User: The target is the bacterial DNA-directed RNA polymerase sigma-70 factor, possibly just one domain of it.

Target sequence: MEPLEKDFLEILSQYNAMLHKICRLYRDHAEDREDLFQEIVFQLWKSYPDYKGDSKVSTWMYRIALNTALASFRKKTTTINYRTQLPDFAEESPSDEAAIRQERLFAVVKVLNDSEKALIALYFEELSYQQIAEITGINENYVGVKLNRIKTKIKTLLNK

Starting minibinder: SRLALLIRAIREGNWREARRLFKSFSPEERKEAREIFEEGRKKGDEYVVVFLLSEALEEILNQ

This is the structural model for those sequences.
């Protein structure tokens, strides 16, 4: 394995949980999450030789992962209609109230616009408002206002 | 050939099909496939590199 590949694999291993959280936020079924994860790895690898360290590795990874997830489902065709028919979270105790709440949260996420989806993903990863502003392009002073609006919107939609 | 199908799936970015095919291979078939993958990796084939990296990551996480 080449040294650049070994370095990249170490970074992937270190941030694996973060990337899977993003996939879980934007995709409902395990197969779709796996497809998204692999596409994120591909985009990260393509960009890795040009990464200059001008931001933290996690910030760079978040930017690419979110851009990949938000790419309008990659100008998908009607083939998307056949992704999966069955939820793939049986391994996560589908009769569990936590699994049911997670499914409702994902449904609410689908009504959020691209900016809101990005903000809520970064909020779940506990990034600072400055980091969130850098990743999303939103003014740092406005990040808190937008997050409060998003949390209220989610609470309202979950109660319906 | 099954190996040709695997290479095509990788080159098309059809990762789900590539993983399915590769996991169905015998140890001997996987050895032959890895030799071909090494040729692609040496040429800097991004799709081959990403497939190999993803397999290595899975091994690390499942140890």
């Amino acid at each position: 394995m080449e040294p650049l590949e070994k370095d990249f694999l170490e970074i992937l291993s270190q941030y694996n949980a973060m990337l899977h959280k993003i996939c879980r936020l934007y995709r409902d079924h395990a197969e779709d999450r796996e497809d998204l994860f692999q596409e994120i790895v591909f985009q990260l690898w393509k960009s890795y030789p040009d990464y200059k360290g001008d931001s933290k590795v996690s910030t760079w990874m978040y930017r690419i992962a979110l851009n990949t997830a938000l790419a309008s489902f990659r100008k998908k065709t009607t083939t998307i209609n056949y992704r999966t028919q069955l939820p793939d979270f049986a391994e996560e105790s589908p009769s569990d109230e936590a699994a049911i709440r997670q499914e409702r949260l994902f449904a609410v996420v689908k009504v959020l616009n691209d900016s809101e989806k990005a903000l809520i993903a970064l909020y779940f990863e506990e990034l600072s408002y400055q980091q969130i502003a850098e990743i999303t392009g939103i003014n740092e002073n406005y990040v808190g206002v937008k997050l409060n609006r998003i949390k209220t919107k989610i609470k309202t939609l979950l109660n319906k | 050939s099954r190996l040709a199908l695997l290479i095509r799936a990788i080159r098309e970015g059809n990762w789900r099909e590539a993983r399915r095919l590769f996991k169905s291979f015998s140890p001997e078939e996987r050895k032959e496939a890895r030799e071909i993958f090494e040729e692609g990796r040496k040429k800097g084939d991004e799709y081959v590199v990403v497939f190999l990296l993803s397999e290595a990551l899975e091994e690390i996480l499942n140890q």

Model: Every structure here, and every gain, loss or tie, is a computational estimate rather than a measurement.

User: Would V49I with S54V make a stronger or weaker candidate?

Model: Stronger, by prediction, so it becomes the current lead. Binder I49 keeps valine's contacts with target E5 and W45. V54 trades serine's hydrogen bond to target Q38 for packing against Q38 and V41, while binder R19 picks up a bond to Q38. Extra nonpolar contact may help, though neither change is isolated.

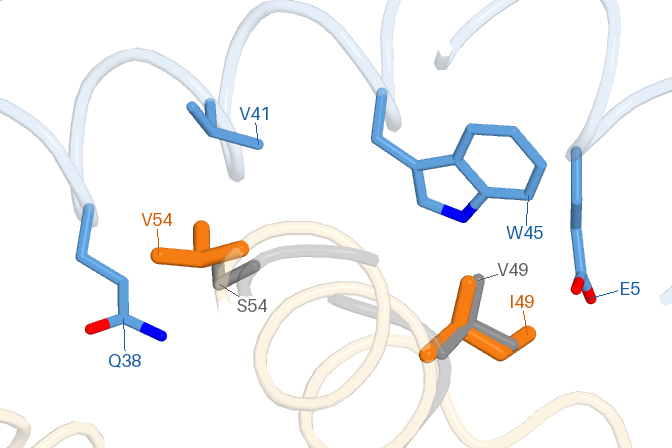
V49I and S54V with target E5, Q38, V41 and W45; old side chains are gray, new ones orange and target residues blue. Throughout, dashed lines are the polar contacts of just the one model drawn; the text counts only contacts that most of the models share.

User: Does adding K23R and Y47R tighten binding?

Model: Yes, in the model, and both are kept. Lysine 23 had no stable contact, whereas R23 forms a salt bridge with target E34. R47 lies against target F42, as tyrosine did. The new charge pair is a plausible cause, but either change could contribute.

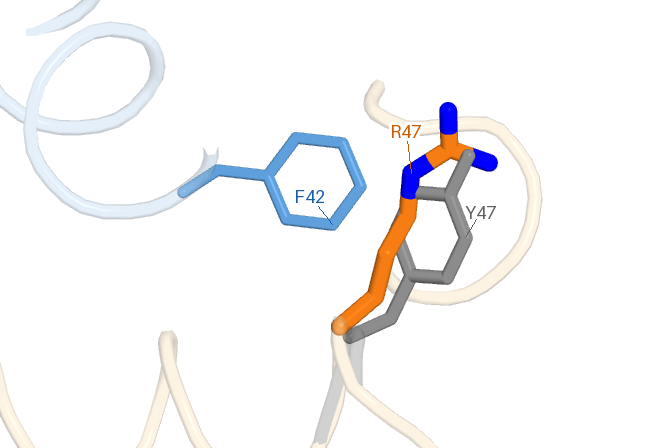
Y47R beside target F42.

User: Is I49E with L57M expected to enhance or reduce affinity?

Model: It is expected to reduce it sharply, and no reliable bound arrangement emerges. Binder I49 touched target E5 and W45, and L57 touched target L9, L12, S13 and F37. Placing glutamate near E5 may cause repulsion, although methionine could share the blame.

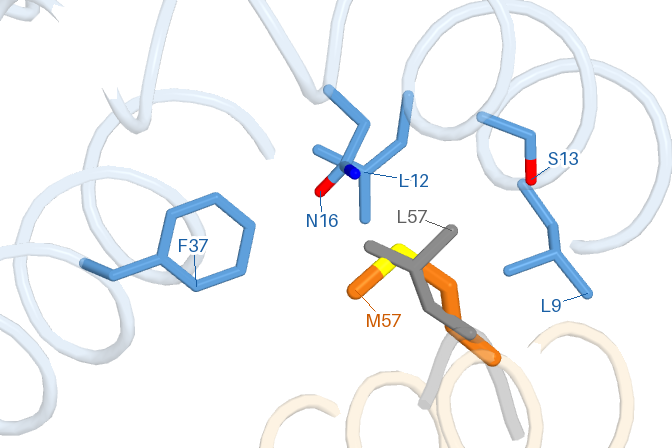
L57M with target L9, L12, S13, N16 and F37.

User: Does R47I represent an improvement?

Model: No, a large predicted regression. Isoleucine still touches target F42, but binder W15 loses that ring and gains target D35, while binder R16 stops packing against D35. A long, positive side chain may suit this acidic target better than a short, branched one.

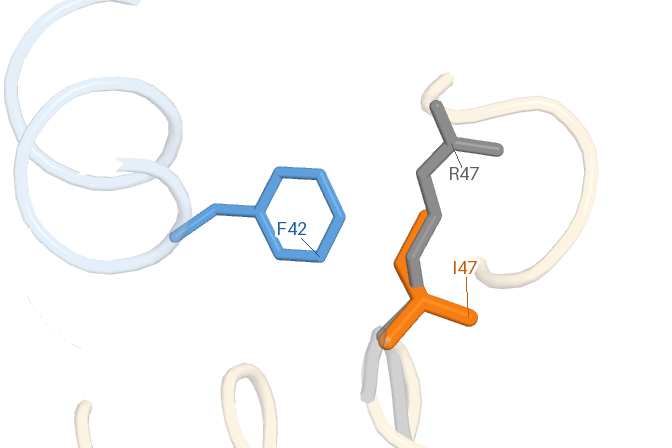
R47I beside target F42.

User: What is the net effect of W15Q with R47Y?

Model: A computed loss. Binder W15 lay against target Q38 and F42 and hydrogen-bonded to E39; glutamine retains only Q38. Y47 still meets F42, but salt bridges to target D32 and E34 disappear. Losing the broad indole ring probably matters, though the tyrosine clouds the comparison.

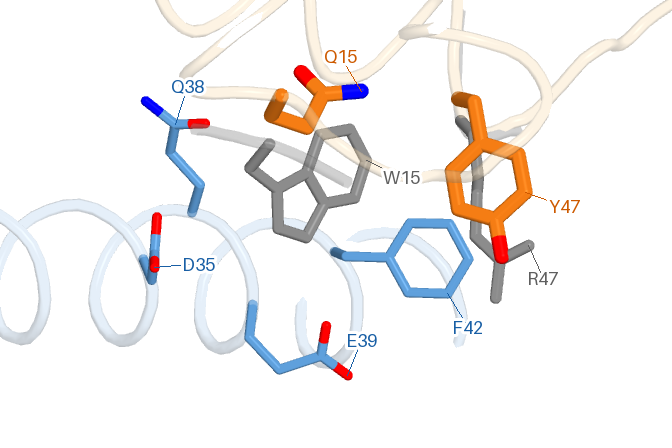
W15Q and R47Y with target D35, Q38, E39 and F42.

User: Would R19A be a stronger or weaker candidate?

Model: Weaker, the prediction suggests. Binder R19 forms salt bridges with target E34 and D35, while alanine makes no lasting contact. This lone change points to the value of a positive charge reaching that acidic patch.

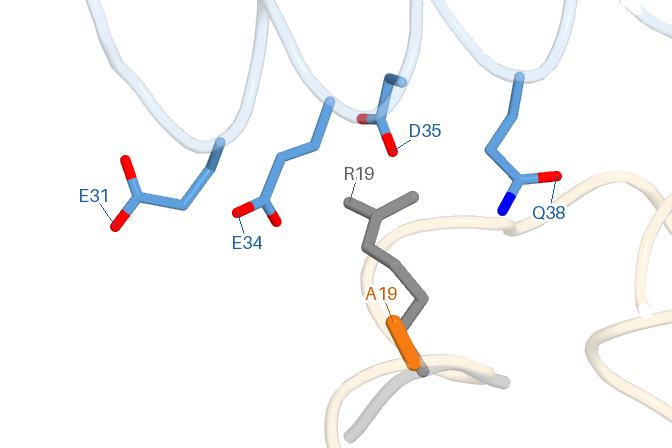
R19A with target E31, E34, D35 and Q38.

User: Does R16K with R19Q bind more tightly than the current lead?

Model: No, far less tightly in the model. Binder R16 bridges target E31, D32 and D35; lysine touches all three but bridges only D32. Q19 merely grazes target E34 and Q38. Stripping away so many charge pairs probably outweighs binder W15's added contacts.

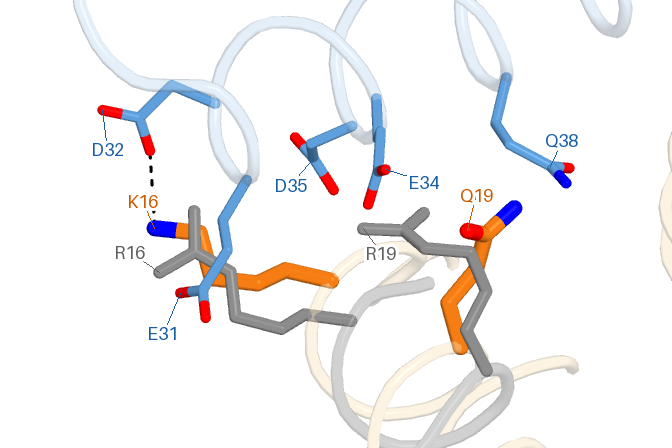
R16K and R19Q with target E31, D32, E34, D35 and Q38.

User: Is I60R expected to enhance or reduce affinity?

Model: It is expected to enhance it, and it joins the current lead. Isoleucine rested on target L9; arginine instead lies against S13 and forms a salt bridge with E10. Pairing with another target acid seems worth more than the lost hydrophobic contact.

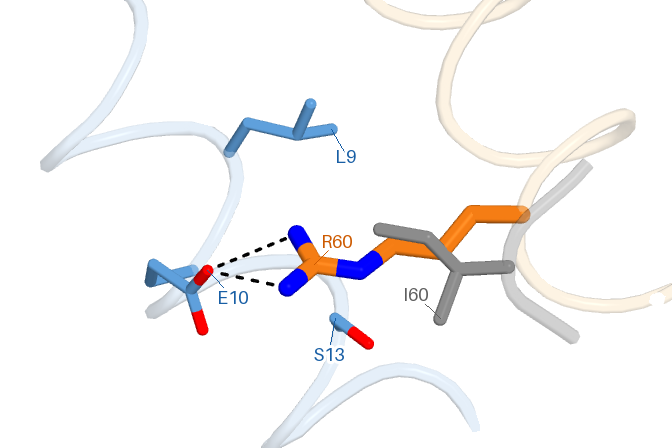
I60R with target L9, E10 and S13.

User: Do E12R and E46A bring an improvement?

Model: No; predicted binding is about the same, and neither is kept. Binder position 12 has no stable target contact with either residue. At binder 46, glutamate's contact with target W45 gives way to alanine's with F42, possibly an even trade.

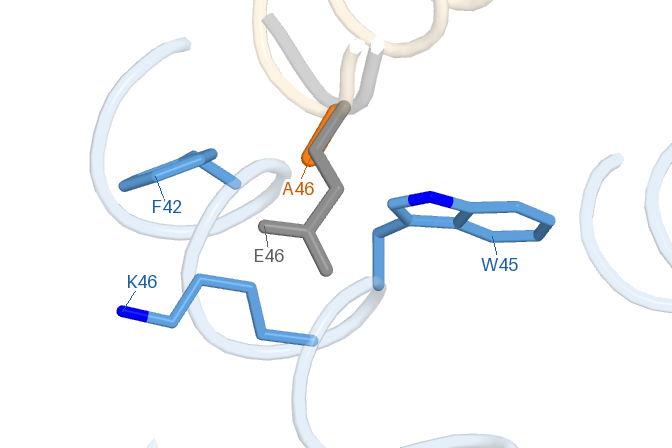
E46A with target F42, W45 and K46.

User: What is the net effect of R41H with V54Q?

Model: A large computed loss. Binder H41 has a hydrogen bond to target E5 where arginine had a salt bridge. Q54 keeps valine's contacts with target F37 and Q38 but loses V41. Weaker charge pairing and a polar amide in a largely nonpolar spot could both hurt.

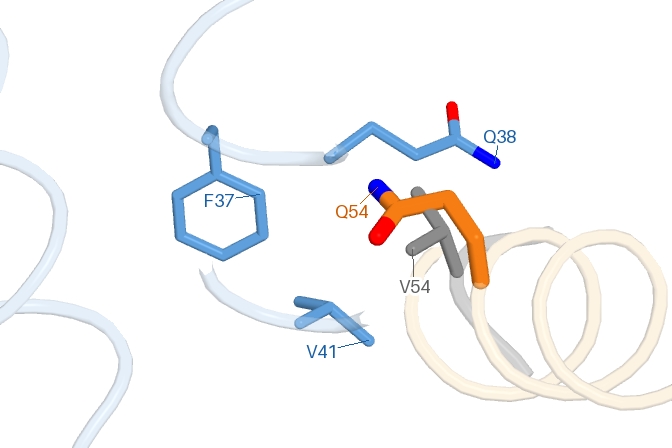
V54Q with target F37, Q38 and V41.

User: Would F37M with V50A be stronger or weaker?

Model: Stronger, as modelled, and both are carried forward. Binder position 37 makes no stable target contact before or after. A50 loses valine's contact with target W45, keeps V41 and F42, and gains a backbone hydrogen bond to Q38. Binder E46 also reaches target F42 and K46. Alanine may let the helix settle closer, though methionine could act indirectly.

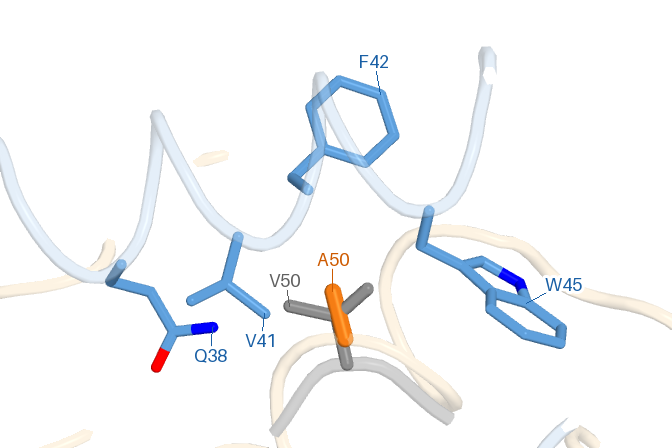
V50A with target Q38, V41, F42 and W45.

User: Does R19N with A50W bind more tightly?

Model: No, much less tightly by prediction, with no dependable docking. Asparagine lacks the charge that paired binder R19 with target E34 and D35. Tryptophan may also be too bulky for alanine's place against target V41 and F42.

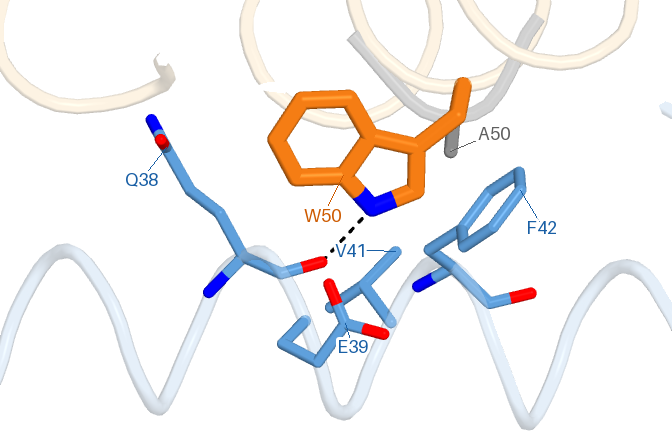
A50W with target Q38, E39, V41 and F42.

User: Is V54L expected to enhance or reduce affinity?

Model: It is expected to do neither, so valine stays. Leucine touches target F37 and Q38 but loses V41, as glutamine did. That suggests the V41 contact is dispensable when this side chain stays nonpolar.

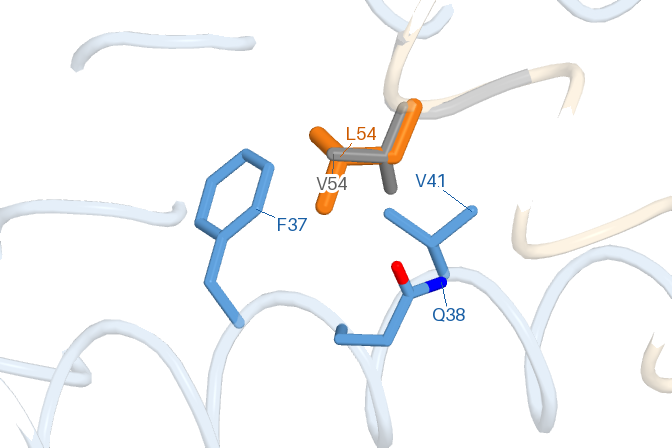
V54L with target F37, Q38 and V41.

User: Is R41K with L53N an improvement?

Model: No, a predicted regression. Binder K41 preserves the salt bridge with target E5. Leucine 53 touched target F8 and W45, but asparagine reaches only F8, and binder L57 and L61 lose target L9 and N16, respectively. Poorer hydrophobic packing is the likelier cause, though it is not isolated.

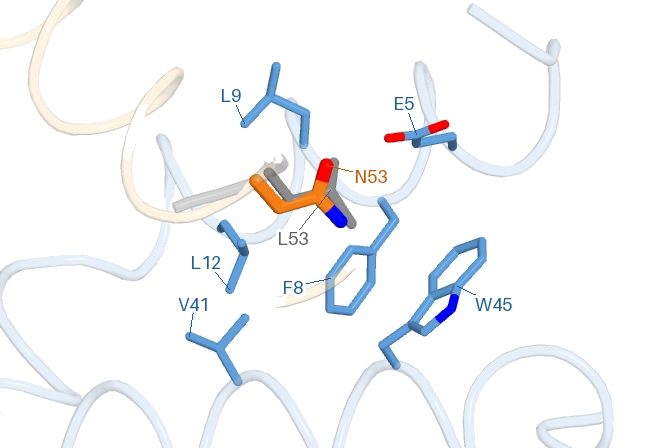
L53N with target E5, F8, L9, L12, V41 and W45.

User: What is the net effect of R11D?

Model: Essentially none in the calculation, so it is not adopted. Neither residue holds a target contact, which probably explains why the charge reversal is tolerated. Binder R60 merely shifts its packing from target S13 to L9.

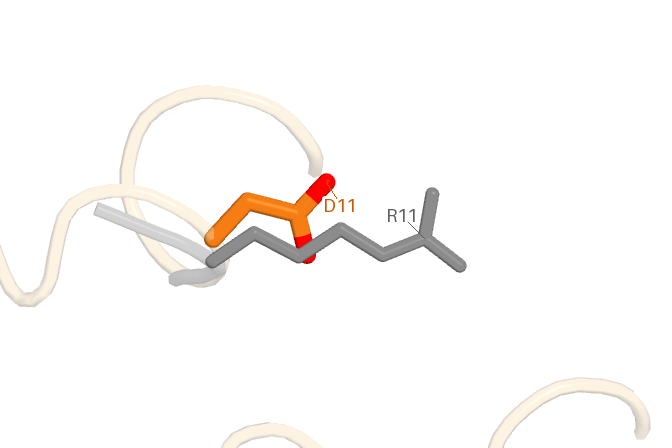
R11D, with no target residue near enough to draw.

User: Would R19E with L53V be stronger or weaker?

Model: Weaker, according to the model. Binder E19 forfeits the bridges to target E34 and D35 and only brushes Q38, while binder R16 also loses D35. V53 keeps target F8 but misses W45. Both like-charge repulsion and a shorter side chain may contribute.

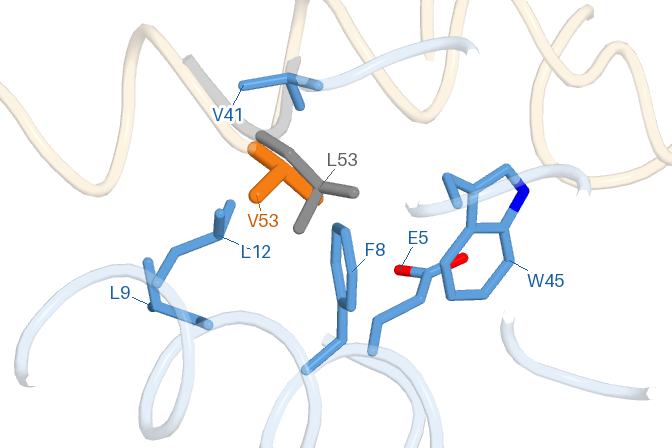
L53V with target E5, F8, L9, L12, V41 and W45.

User: Does R47K bind more tightly?

Model: No, about as tightly in the prediction, so arginine stays. Lysine also lies against target F42. Given isoleucine's poor showing, length and positive charge seem to be what this position needs.

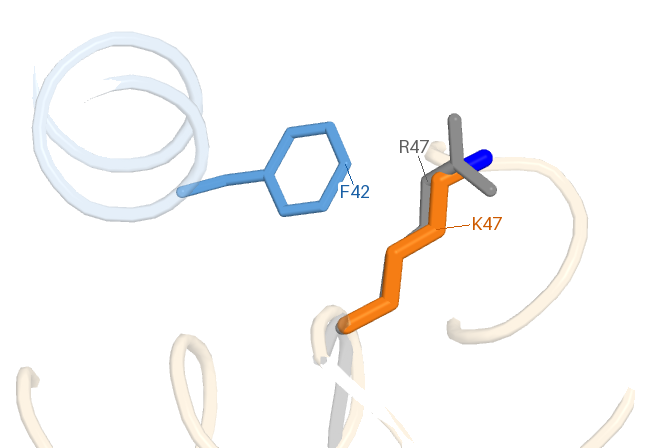
R47K beside target F42.

User: Which design is best overall?

Model: The lead from round eleven, carrying K23R, F37M, Y47R, V49I, V50A, S54V and I60R. It is predicted to bind far better than the start, with a confidently modelled interface.

Final sequence: SRLALLIRAIREGNWREARRLFRSFSPEERKEAREIMEEGRKKGDERVIAFLLVEALEERLNQ

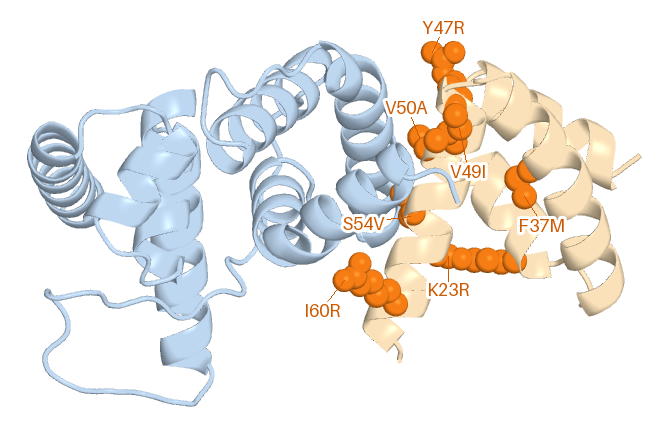
The whole final complex, with the target pale blue, the binder pale orange and side chains that differ from the start as orange spheres.

User: What does this target want from a binder?

Model: The predictions favor positive charges facing its acids. Binder R16, R19 and R23 on the second helix cover the target's E31, D32, E34 and D35 patch, while binder R41 meets target E5 and binder R60 meets target E10. Target F42 is best served by binder W15 and by arginine or lysine at 47.

They also favor a nonpolar face on the binder's fourth helix: I49 against target W45, a small residue at 50, L53 against target F8 and W45, valine or leucine at 54, and L57 against target L9, L12 and F37. Much of this evidence comes from paired changes, so individual preferences are tentative.

The clearest things to avoid are removing the charge at binder 19 and placing isoleucine at 47. The predictions also lean against shrinking W15 or L53, lysine at 16, bulk at 50, and polar or acidic residues at 49, 53 or 54.